# A nanobody against ThiS, mutant by mutant

## The starting design and how it sits

The starting design is a 119-residue nanobody modelled against the thiamine biosynthesis protein ThiS from Actinomycetota.

Target sequence: MEIQVNGQWHEFPDGTTVEGVLEALGTATRGVAVAVDGVVVRRGDWPESVVRKGASVDILTAVQGG

Starting nanobody: QLQLVESGGGLVQPGGSLRLSCEASGFTSGIYLMGWYRQAPGKQRELVAFIMNNGSIFYADSVKGRFTISRDNAKNTVYLQMNSLRPEDTAIYYCAARARVGGTEETYWGKGTPVTVSS

The two are predicted to dock like this:
Amino acid sequence: MEIQVNGQWHEFPDGTTVEGVLEALGTATRGVAVAVDGVVVRRGDWPESVVRKGASVDILTAVQGG
Amino acid sequence: QLQLVESGGGLVQPGGSLRLSCEASGFTSGIYLMGWYRQAPGKQRELVAFIMNNGSIFYADSVKGRFTISRDNAKNTVYLQMNSLRPEDTAIYYCAARARVGGTEETYWGKGTPVTVSS
């Protein structure tokens, strides 16, 4: 399936969770916030939050980035 | 061009309160979130809170229950109400905005407003 991460398209296996996206991208888990389709997903919900085909994922980290 | 101007920083005693403001001006139509980062000397800039266009809100664990982010959409202004301040909240607070224009995503930063919490 294809999803957007910070405005860029990425491909992931169907059924990938928010946690799975972060692991695949090598994103640090401290000081990180995630929103899926404009809705913040709490850290405790990351392992259970399945990302659907065509979703827009926004990842905000502790350091400045694009 | 998009510009962000912070205000409201200062010196306050532990347990005190401050309210930060950030006004966005210029080309603001692509903004989809606004929020606050902070940076203490010798540390990396860390995320404090943000609010999405749809009203969804994030708080860092270190500030939950003490800080409140809010937005006045009519003025493209976001506020950070900081209560029960502690010395570890001492930092330069930066307003940030993410905008998506023409398929390009950009992060914009204010110049920062210093906050000192000292006993």

Every structure and binding effect here is computed, not measured. Numbering runs sequentially along each chain and follows no antibody scheme. Residues belong to the binder unless called the target's.

CDR2 lies across a largely nonpolar patch. Phe50 and Phe58 rest on target Ala33 and Val40, and Phe50 also reaches target Leu60. Met52 covers target Ala35 and Gly38, while Asn54 and Ser56 hydrogen-bond to the target backbone at Gly38 and Val40, respectively. In CDR1, Leu33 touches target Leu60 and Tyr32 hydrogen-bonds to target Asp58.

CDR3 meets more polar ground. Arg98 hydrogen-bonds to target Asn6 and the backbone of target Ile59, Arg100 forms a salt bridge with target Asp58, and Glu105 lies against target Asn6. Thr107 and the framework residues Gln44 and Trp109 meet the target's C-terminal tail.

## CDR2 and CDR3 at the target's loops

The first mutant changes Asn54 to Ser in CDR2 and Glu105 to Tyr in CDR3, and my prediction is that the pair strengthens binding. Ser54 keeps the hydrogen bond to the backbone of target Gly38. Glu105 holds a negative charge near target Asp58, whereas the neutral Tyr105 lies against target Asn6 and Gly7.

The salt bridge to target Asp58 passes from Arg100 to Arg98. Arg45 gains a backbone-to-backbone hydrogen bond with target Val63, Leu47 reaches target Leu60, and Trp109 leaves target Gln64. Relief of charge repulsion is a plausible cause of the gain, though neither mutation is tested alone. Both carry forward in the best design so far, the incumbent.

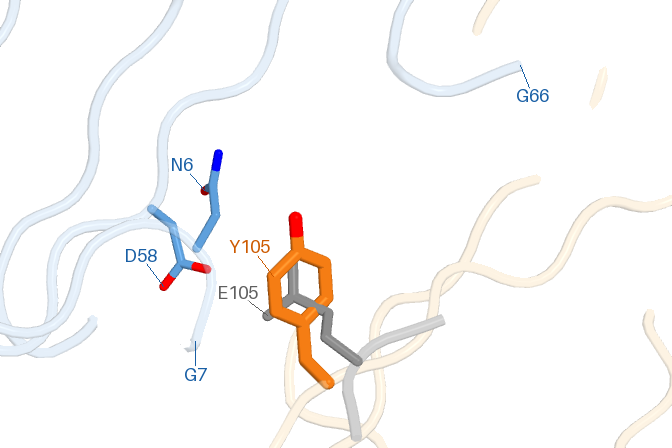
Glu105 to Tyr, with the old side chain in gray, the new one in orange, and target Asn6, Gly7, Asp58 and Gly66 in blue. Only one of the repeated predictions is pictured each time, with dashes for its possible hydrogen bonds; the text counts only contacts that most of the models share.

The mutant with Phe58 to Leu and Arg98 to Val is expected to bind far less tightly than the incumbent. It has no reliable pose, so only the old contacts can guide an explanation. Leucine offers target Ala33 and Val40 less surface than a phenyl ring, and valine can make neither arginine's salt bridge nor its side-chain hydrogen bonds. Either loss could be responsible, and both mutations are dropped.

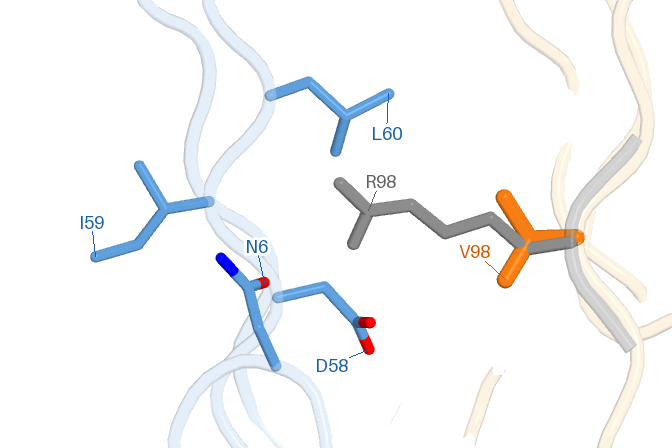
Arg98 to Val, laid onto the incumbent's pose, with target Asn6, Asp58, Ile59 and Leu60.

## CDR1 and the patch around target Ala35

With Ser29 to Phe in CDR1, the nanobody will presumably show weaker binding than the incumbent, going by the computation. Neither side chain touches the target consistently, so the contacts do not explain the decline. The incumbent keeps Ser29.

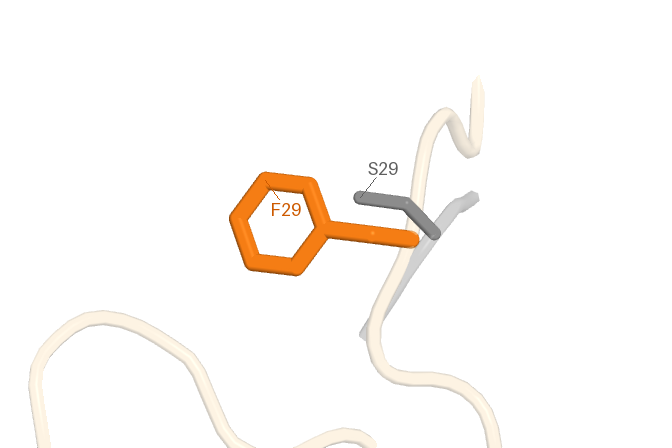
Ser29 to Phe, with no target residue close enough to be drawn.

Carrying Met52 to Tyr and Arg98 to Lys, the binder is predicted to underperform the incumbent by a wide margin. Its placement on the target is uncertain. A rigid ring may fit poorly where the flexible Met52 covers target Ala35 and Gly38. Lysine keeps the positive charge but lacks the branched guanidinium group that lets Arg98 engage several partners at once. The two effects cannot be separated, and neither mutation stays.

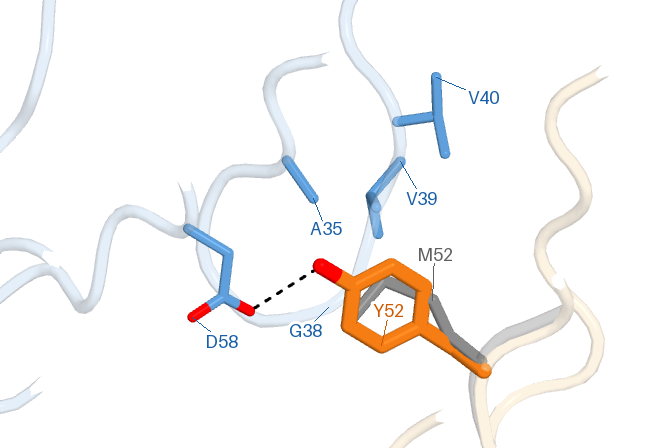
Met52 to Tyr beside target Ala35, Gly38, Val39, Val40 and Asp58.

For Met52 to Leu alone, the predicted affinity flag reads sharply down. No dependable binding mode emerges, even though leucine is hydrophobic and close to methionine in size. I infer that the surface at target Ala35 and Gly38 suits a slim, unbranched chain. Met52 stays.

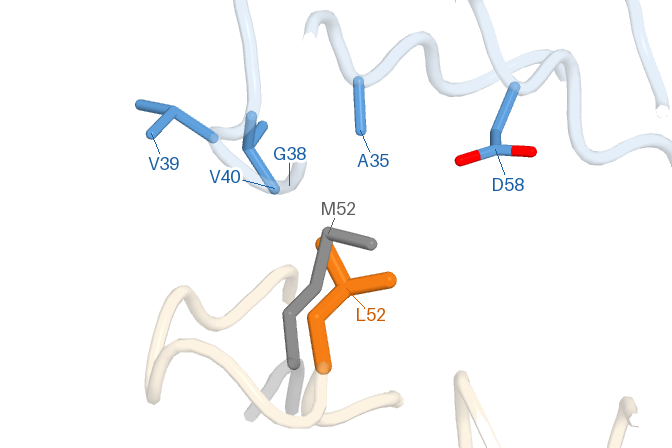
Met52 to Leu beside target Ala35, Gly38, Val39, Val40 and Asp58.

## Around target Val40 and Leu60

My reading of the prediction is that Ser56 to Trp with Tyr105 to His greatly weakens binding. The mutant cannot be placed with confidence. In the incumbent, Ser56 tucks against target Val39 and hydrogen-bonds to the backbone of target Val40, a close approach that may leave no room for an indole. Histidine would also offer target Asn6 and Gly7 a smaller ring than tyrosine does. The incumbent stands.

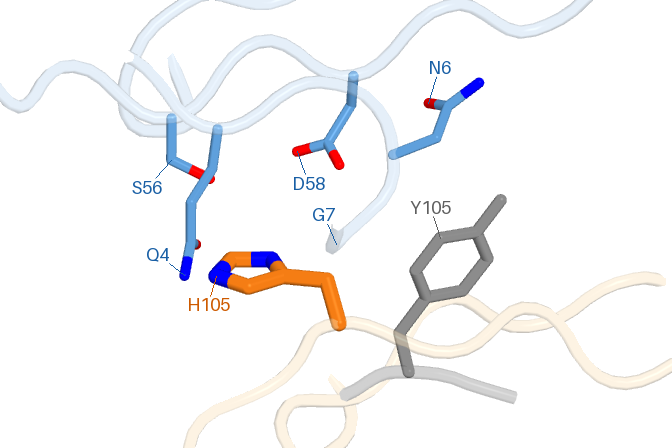
Tyr105 to His near target Gln4, Asn6, Gly7, Ser56 and Asp58.

The mutant combining Phe50 to Arg and Ser56 to Gly should, as modelled, bind much less tightly than the incumbent. It yields no trustworthy pose. Phe50 sits among target Ala33, Val40 and Leu60, where burying a charge is probably costly. Glycine removes the hydroxyl at position 56 and may loosen the loop. Either could account for the result, and neither is kept.

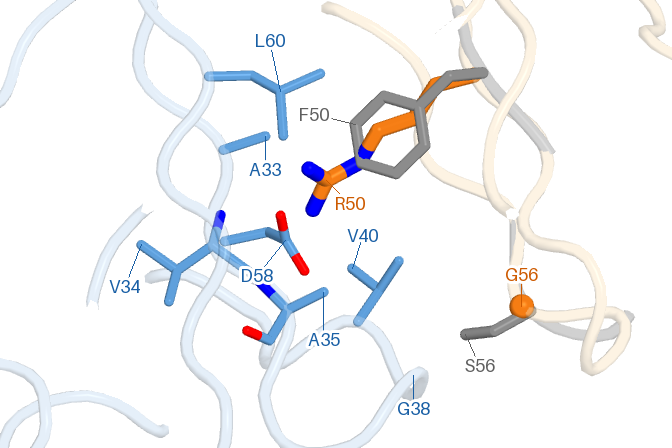
Phe50 to Arg and Ser56 to Gly, laid onto the incumbent's pose, with target residues including Ala33, Gly38, Val40 and Leu60.

Ser54 to Asp with Phe58 to Tyr is expected to give far weaker binding than the incumbent. The new contacts are unknown because the pose is unresolved. Ser54 hydrogen-bonds to the backbone of target Gly38, and if it acts as the donor, a charged aspartate cannot take its place. Tyr58 would bring a polar hydroxyl toward the nonpolar target Ala33 and Val40. Both mutations are set aside.

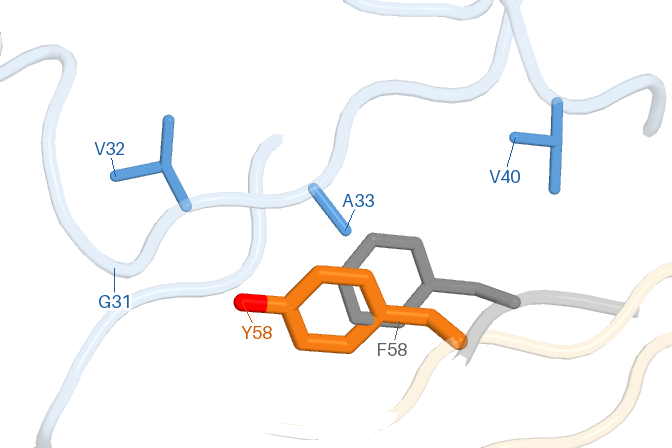
Phe58 to Tyr beside target Gly31, Val32, Ala33 and Val40.

The binder carrying only Arg98 to Met falls far short of the incumbent in predicted binding. It settles into no convincing pose. Methionine could in principle lie on target Leu60 as arginine does, but it cannot reproduce the salt bridge to target Asp58 or the hydrogen bonds to target Asn6 and Ile59. This mutant isolates position 98 and suggests that arginine's charged end matters. Arg98 stays.

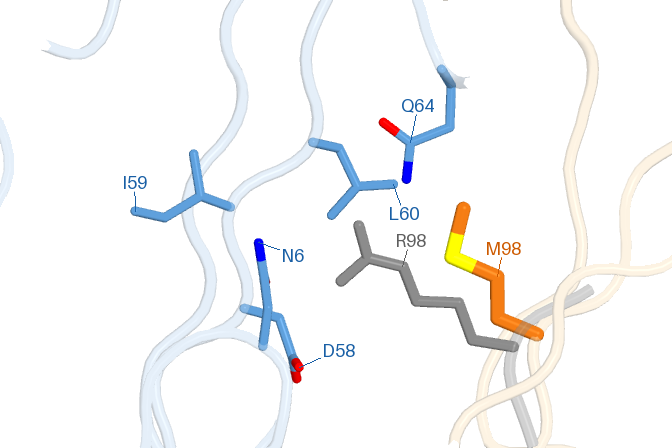
Arg98 to Met among target Asn6, Asp58, Ile59, Leu60 and Gln64.

## Around target Asp58 and Gln4

For Tyr32 to Val in CDR1, the predicted affinity flag reads up. Tyr32 presses against target Asp58 and hydrogen-bonds to it, whereas Val32 only grazes it. Tyr105 now takes over both contacts, so the aspartate keeps a tyrosine partner. The smaller residue may be making room for CDR3, which would explain how giving up a hydrogen bond can help. This mutant becomes the incumbent.

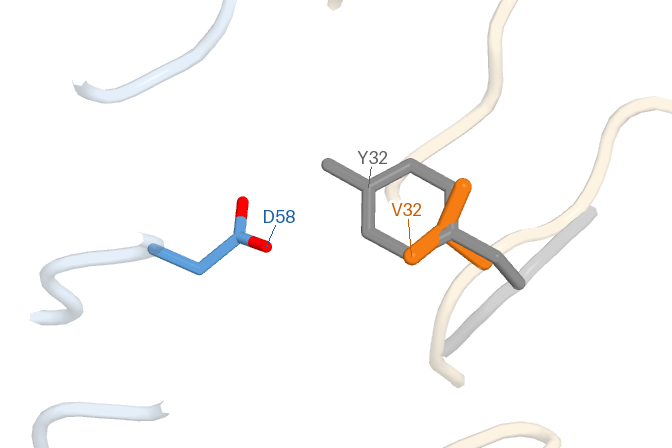
Tyr32 to Val beside target Asp58.

My prediction is that Ser29 to Phe together with Arg100 to Tyr strengthens binding. Position 29 still has no lasting contact with the target. Arg100, which no longer has its salt bridge, just brushes target Gln4, and Tyr100 does the same. The only new contact is framework Gln44 against target Ala62, so the interface explains little.

Phe29 alone is unfavorable in the earlier background, which makes Tyr100 a tempting explanation, but no mutant isolates it. Both mutations enter the incumbent.

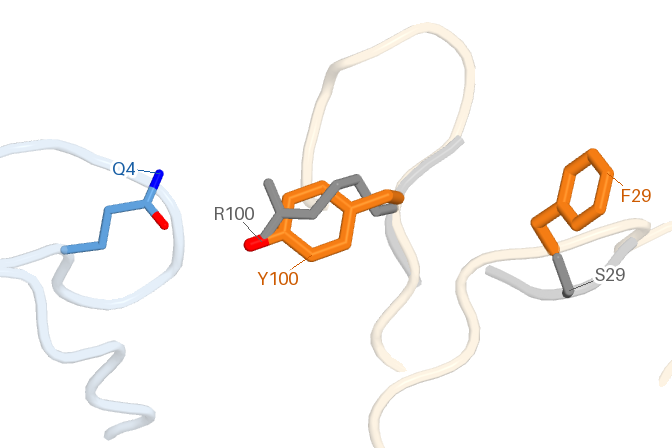
Arg100 to Tyr and Ser29 to Phe, with target Gln4.

The mutant with Met52 to Lys and Arg98 to Asn is predicted to bind far less tightly than the incumbent. Its position on the target is ill defined. Lysine is unbranched like methionine but would bring a charge to target Ala35 and Gly38. Asparagine is neutral and probably too short to span target Asn6, Asp58 and Ile59 as arginine does. Neither carries forward.

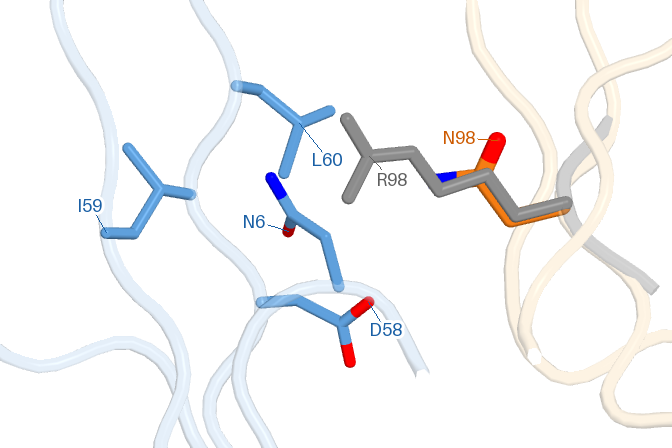
Arg98 to Asn, laid onto the incumbent's pose, with target Asn6, Asp58, Ile59 and Leu60.

## The CDR2 turn and the edge of CDR1

With Ser56 to Phe alone, the nanobody is expected to show much weaker binding than the incumbent. No reliable complex is modelled. Phenylalanine lacks serine's hydroxyl for bonding to the backbone of target Val40, and it may crowd target Val39. The paired tryptophan and glycine mutants are also consistent with a need for a small hydrogen-bonding side chain here. Ser56 stays.

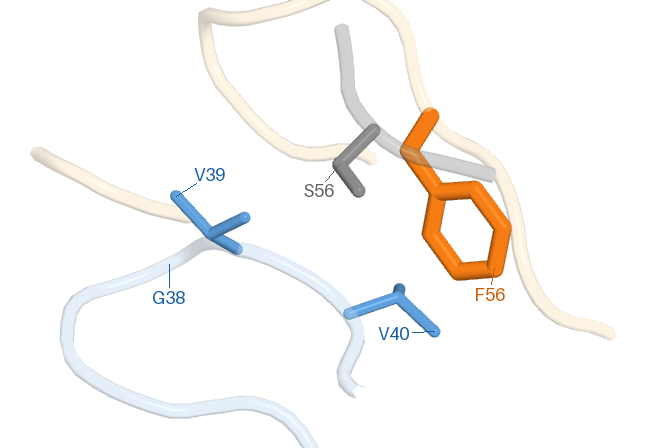
Ser56 to Phe beside target Gly38, Val39 and Val40.

Carrying Phe29 to Ser and Gly30 to Ser, the binder roughly matches the incumbent in predicted binding. Neither CDR1 position engages the target steadily, before or after. Phe29 therefore looks dispensable, unless Ser30 compensates for its loss. The incumbent is unchanged.

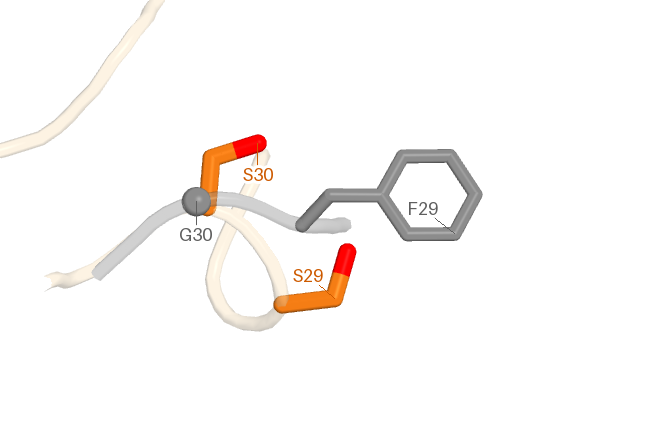
Phe29 to Ser and Gly30 to Ser, with no target residue close enough to be drawn.

## Across the target's strands

For Arg98 to His, the predicted affinity flag reads steeply down. The pose is too uncertain to give new contacts. Histidine is shorter than arginine and mostly uncharged at neutral pH, so it probably cannot pair with target Asp58 while also reaching target Asn6 and Ile59. As with methionine, a change at this position alone is enough for a large loss. Arg98 is retained.

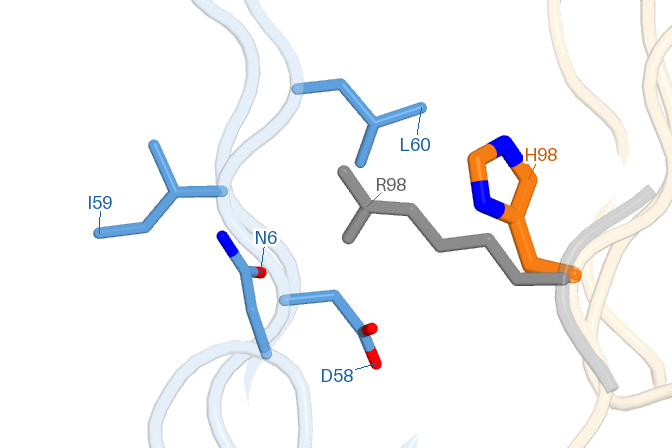
Arg98 to His, laid onto the incumbent's pose, with target Asn6, Asp58, Ile59 and Leu60.

From the computation, I expect Phe50 to Met with Tyr105 to Lys to weaken binding greatly. Met50 keeps contact with target Leu60 but loses target Ala33 and Val40. Lys105 still touches target Gly7 and forms a salt bridge with target Asp58, but gives up tyrosine's packing against target Asn6 and Asp58.

Elsewhere, Tyr37 gains a hydrogen bond to the backbone of target Thr61, Leu47 meets target Ala33, and Phe58 meets target Val32. The new contacts apparently do not repay the lost aromatic packing, though I cannot say which ring matters more. The incumbent stands.

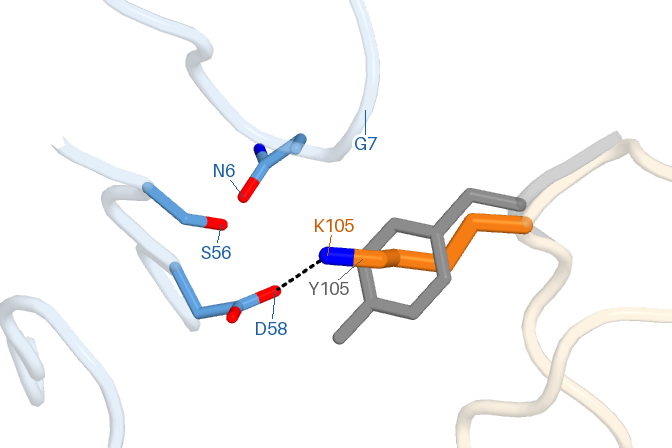
Tyr105 to Lys near target Asn6, Gly7, Ser56 and Asp58.

The mutant with Leu33 to Trp and Phe58 to Trp should, by prediction, bind less tightly than the incumbent. Trp33 still rests on target Leu60, and Trp58 on target Ala33 and Val40. Arg98, however, loses its salt bridge to target Asp58 and its former hydrogen bonds to target Asn6 and Ile59, bonding instead to the backbone of target Asn6. The extra bulk may displace this arginine, so a mutation can keep its own contacts and still cost a neighbor's. Neither tryptophan is kept.

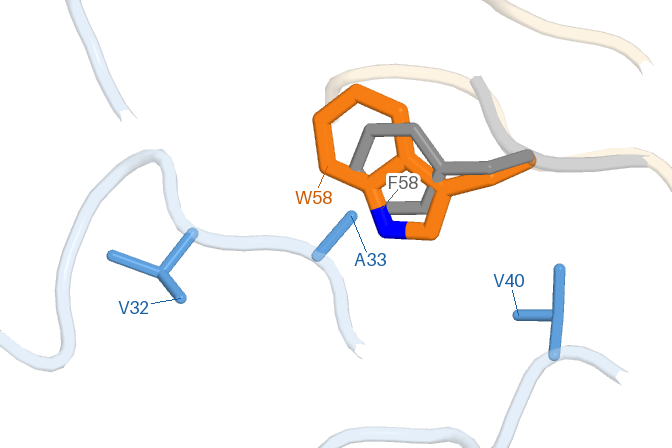
Phe58 to Trp beside target Val32, Ala33 and Val40.

## The whole interface

The best design overall is: QLQLVESGGGLVQPGGSLRLSCEASGFTFGIVLMGWYRQAPGKQRELVAFIMNSGSIFYADSVKGRFTISRDNAKNTVYLQMNSLRPEDTAIYYCAARAYVGGTYETYWGKGTPVTVSS

It carries Ser29 to Phe, Tyr32 to Val, Asn54 to Ser, Arg100 to Tyr and Glu105 to Tyr. It is predicted to bind far better than the starting design, with moderate confidence in the modelled interface.

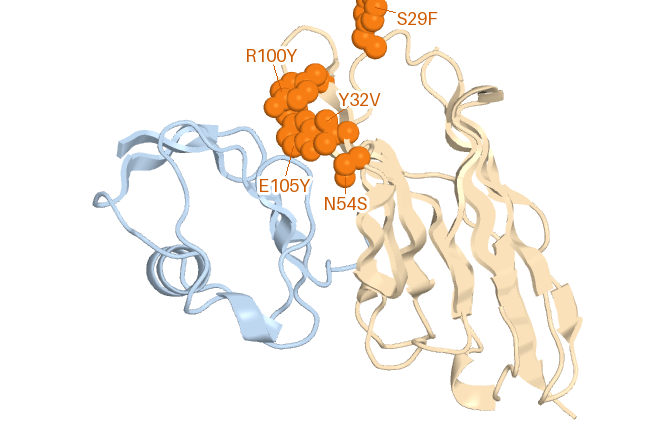
The final complex, with the target in pale blue, the binder in pale orange, and side chains that differ from the start as orange spheres.

On the polar side of the site, the predictions favor arginine at position 98, where it links target Asn6, Asp58, Ile59 and Leu60. Every mutant that replaces it fares far worse. They also favor a small residue such as valine at 32 alongside Tyr105, which covers target Asn6 and Gly7 and hydrogen-bonds to target Asp58.

On the nonpolar side, they favor slim, uncharged Met52 over target Ala35 and Gly38, with small, polar Ser56 at the neighboring backbone. Single mutations support both choices. Evidence from paired mutations, which is less direct, favors Phe50 and Phe58 on target Ala33 and Val40, Leu33 on target Leu60, and Ser54 at target Gly38. Framework residues Gln44, Arg45 and Trp109 hold the target's tail in the model, but their alternatives are untested.

The predictions argue against a negative charge near target Asp58, charged or polar groups on the nonpolar patch, branching or rings at 52, bulk at 56, and larger side chains that disturb Arg98.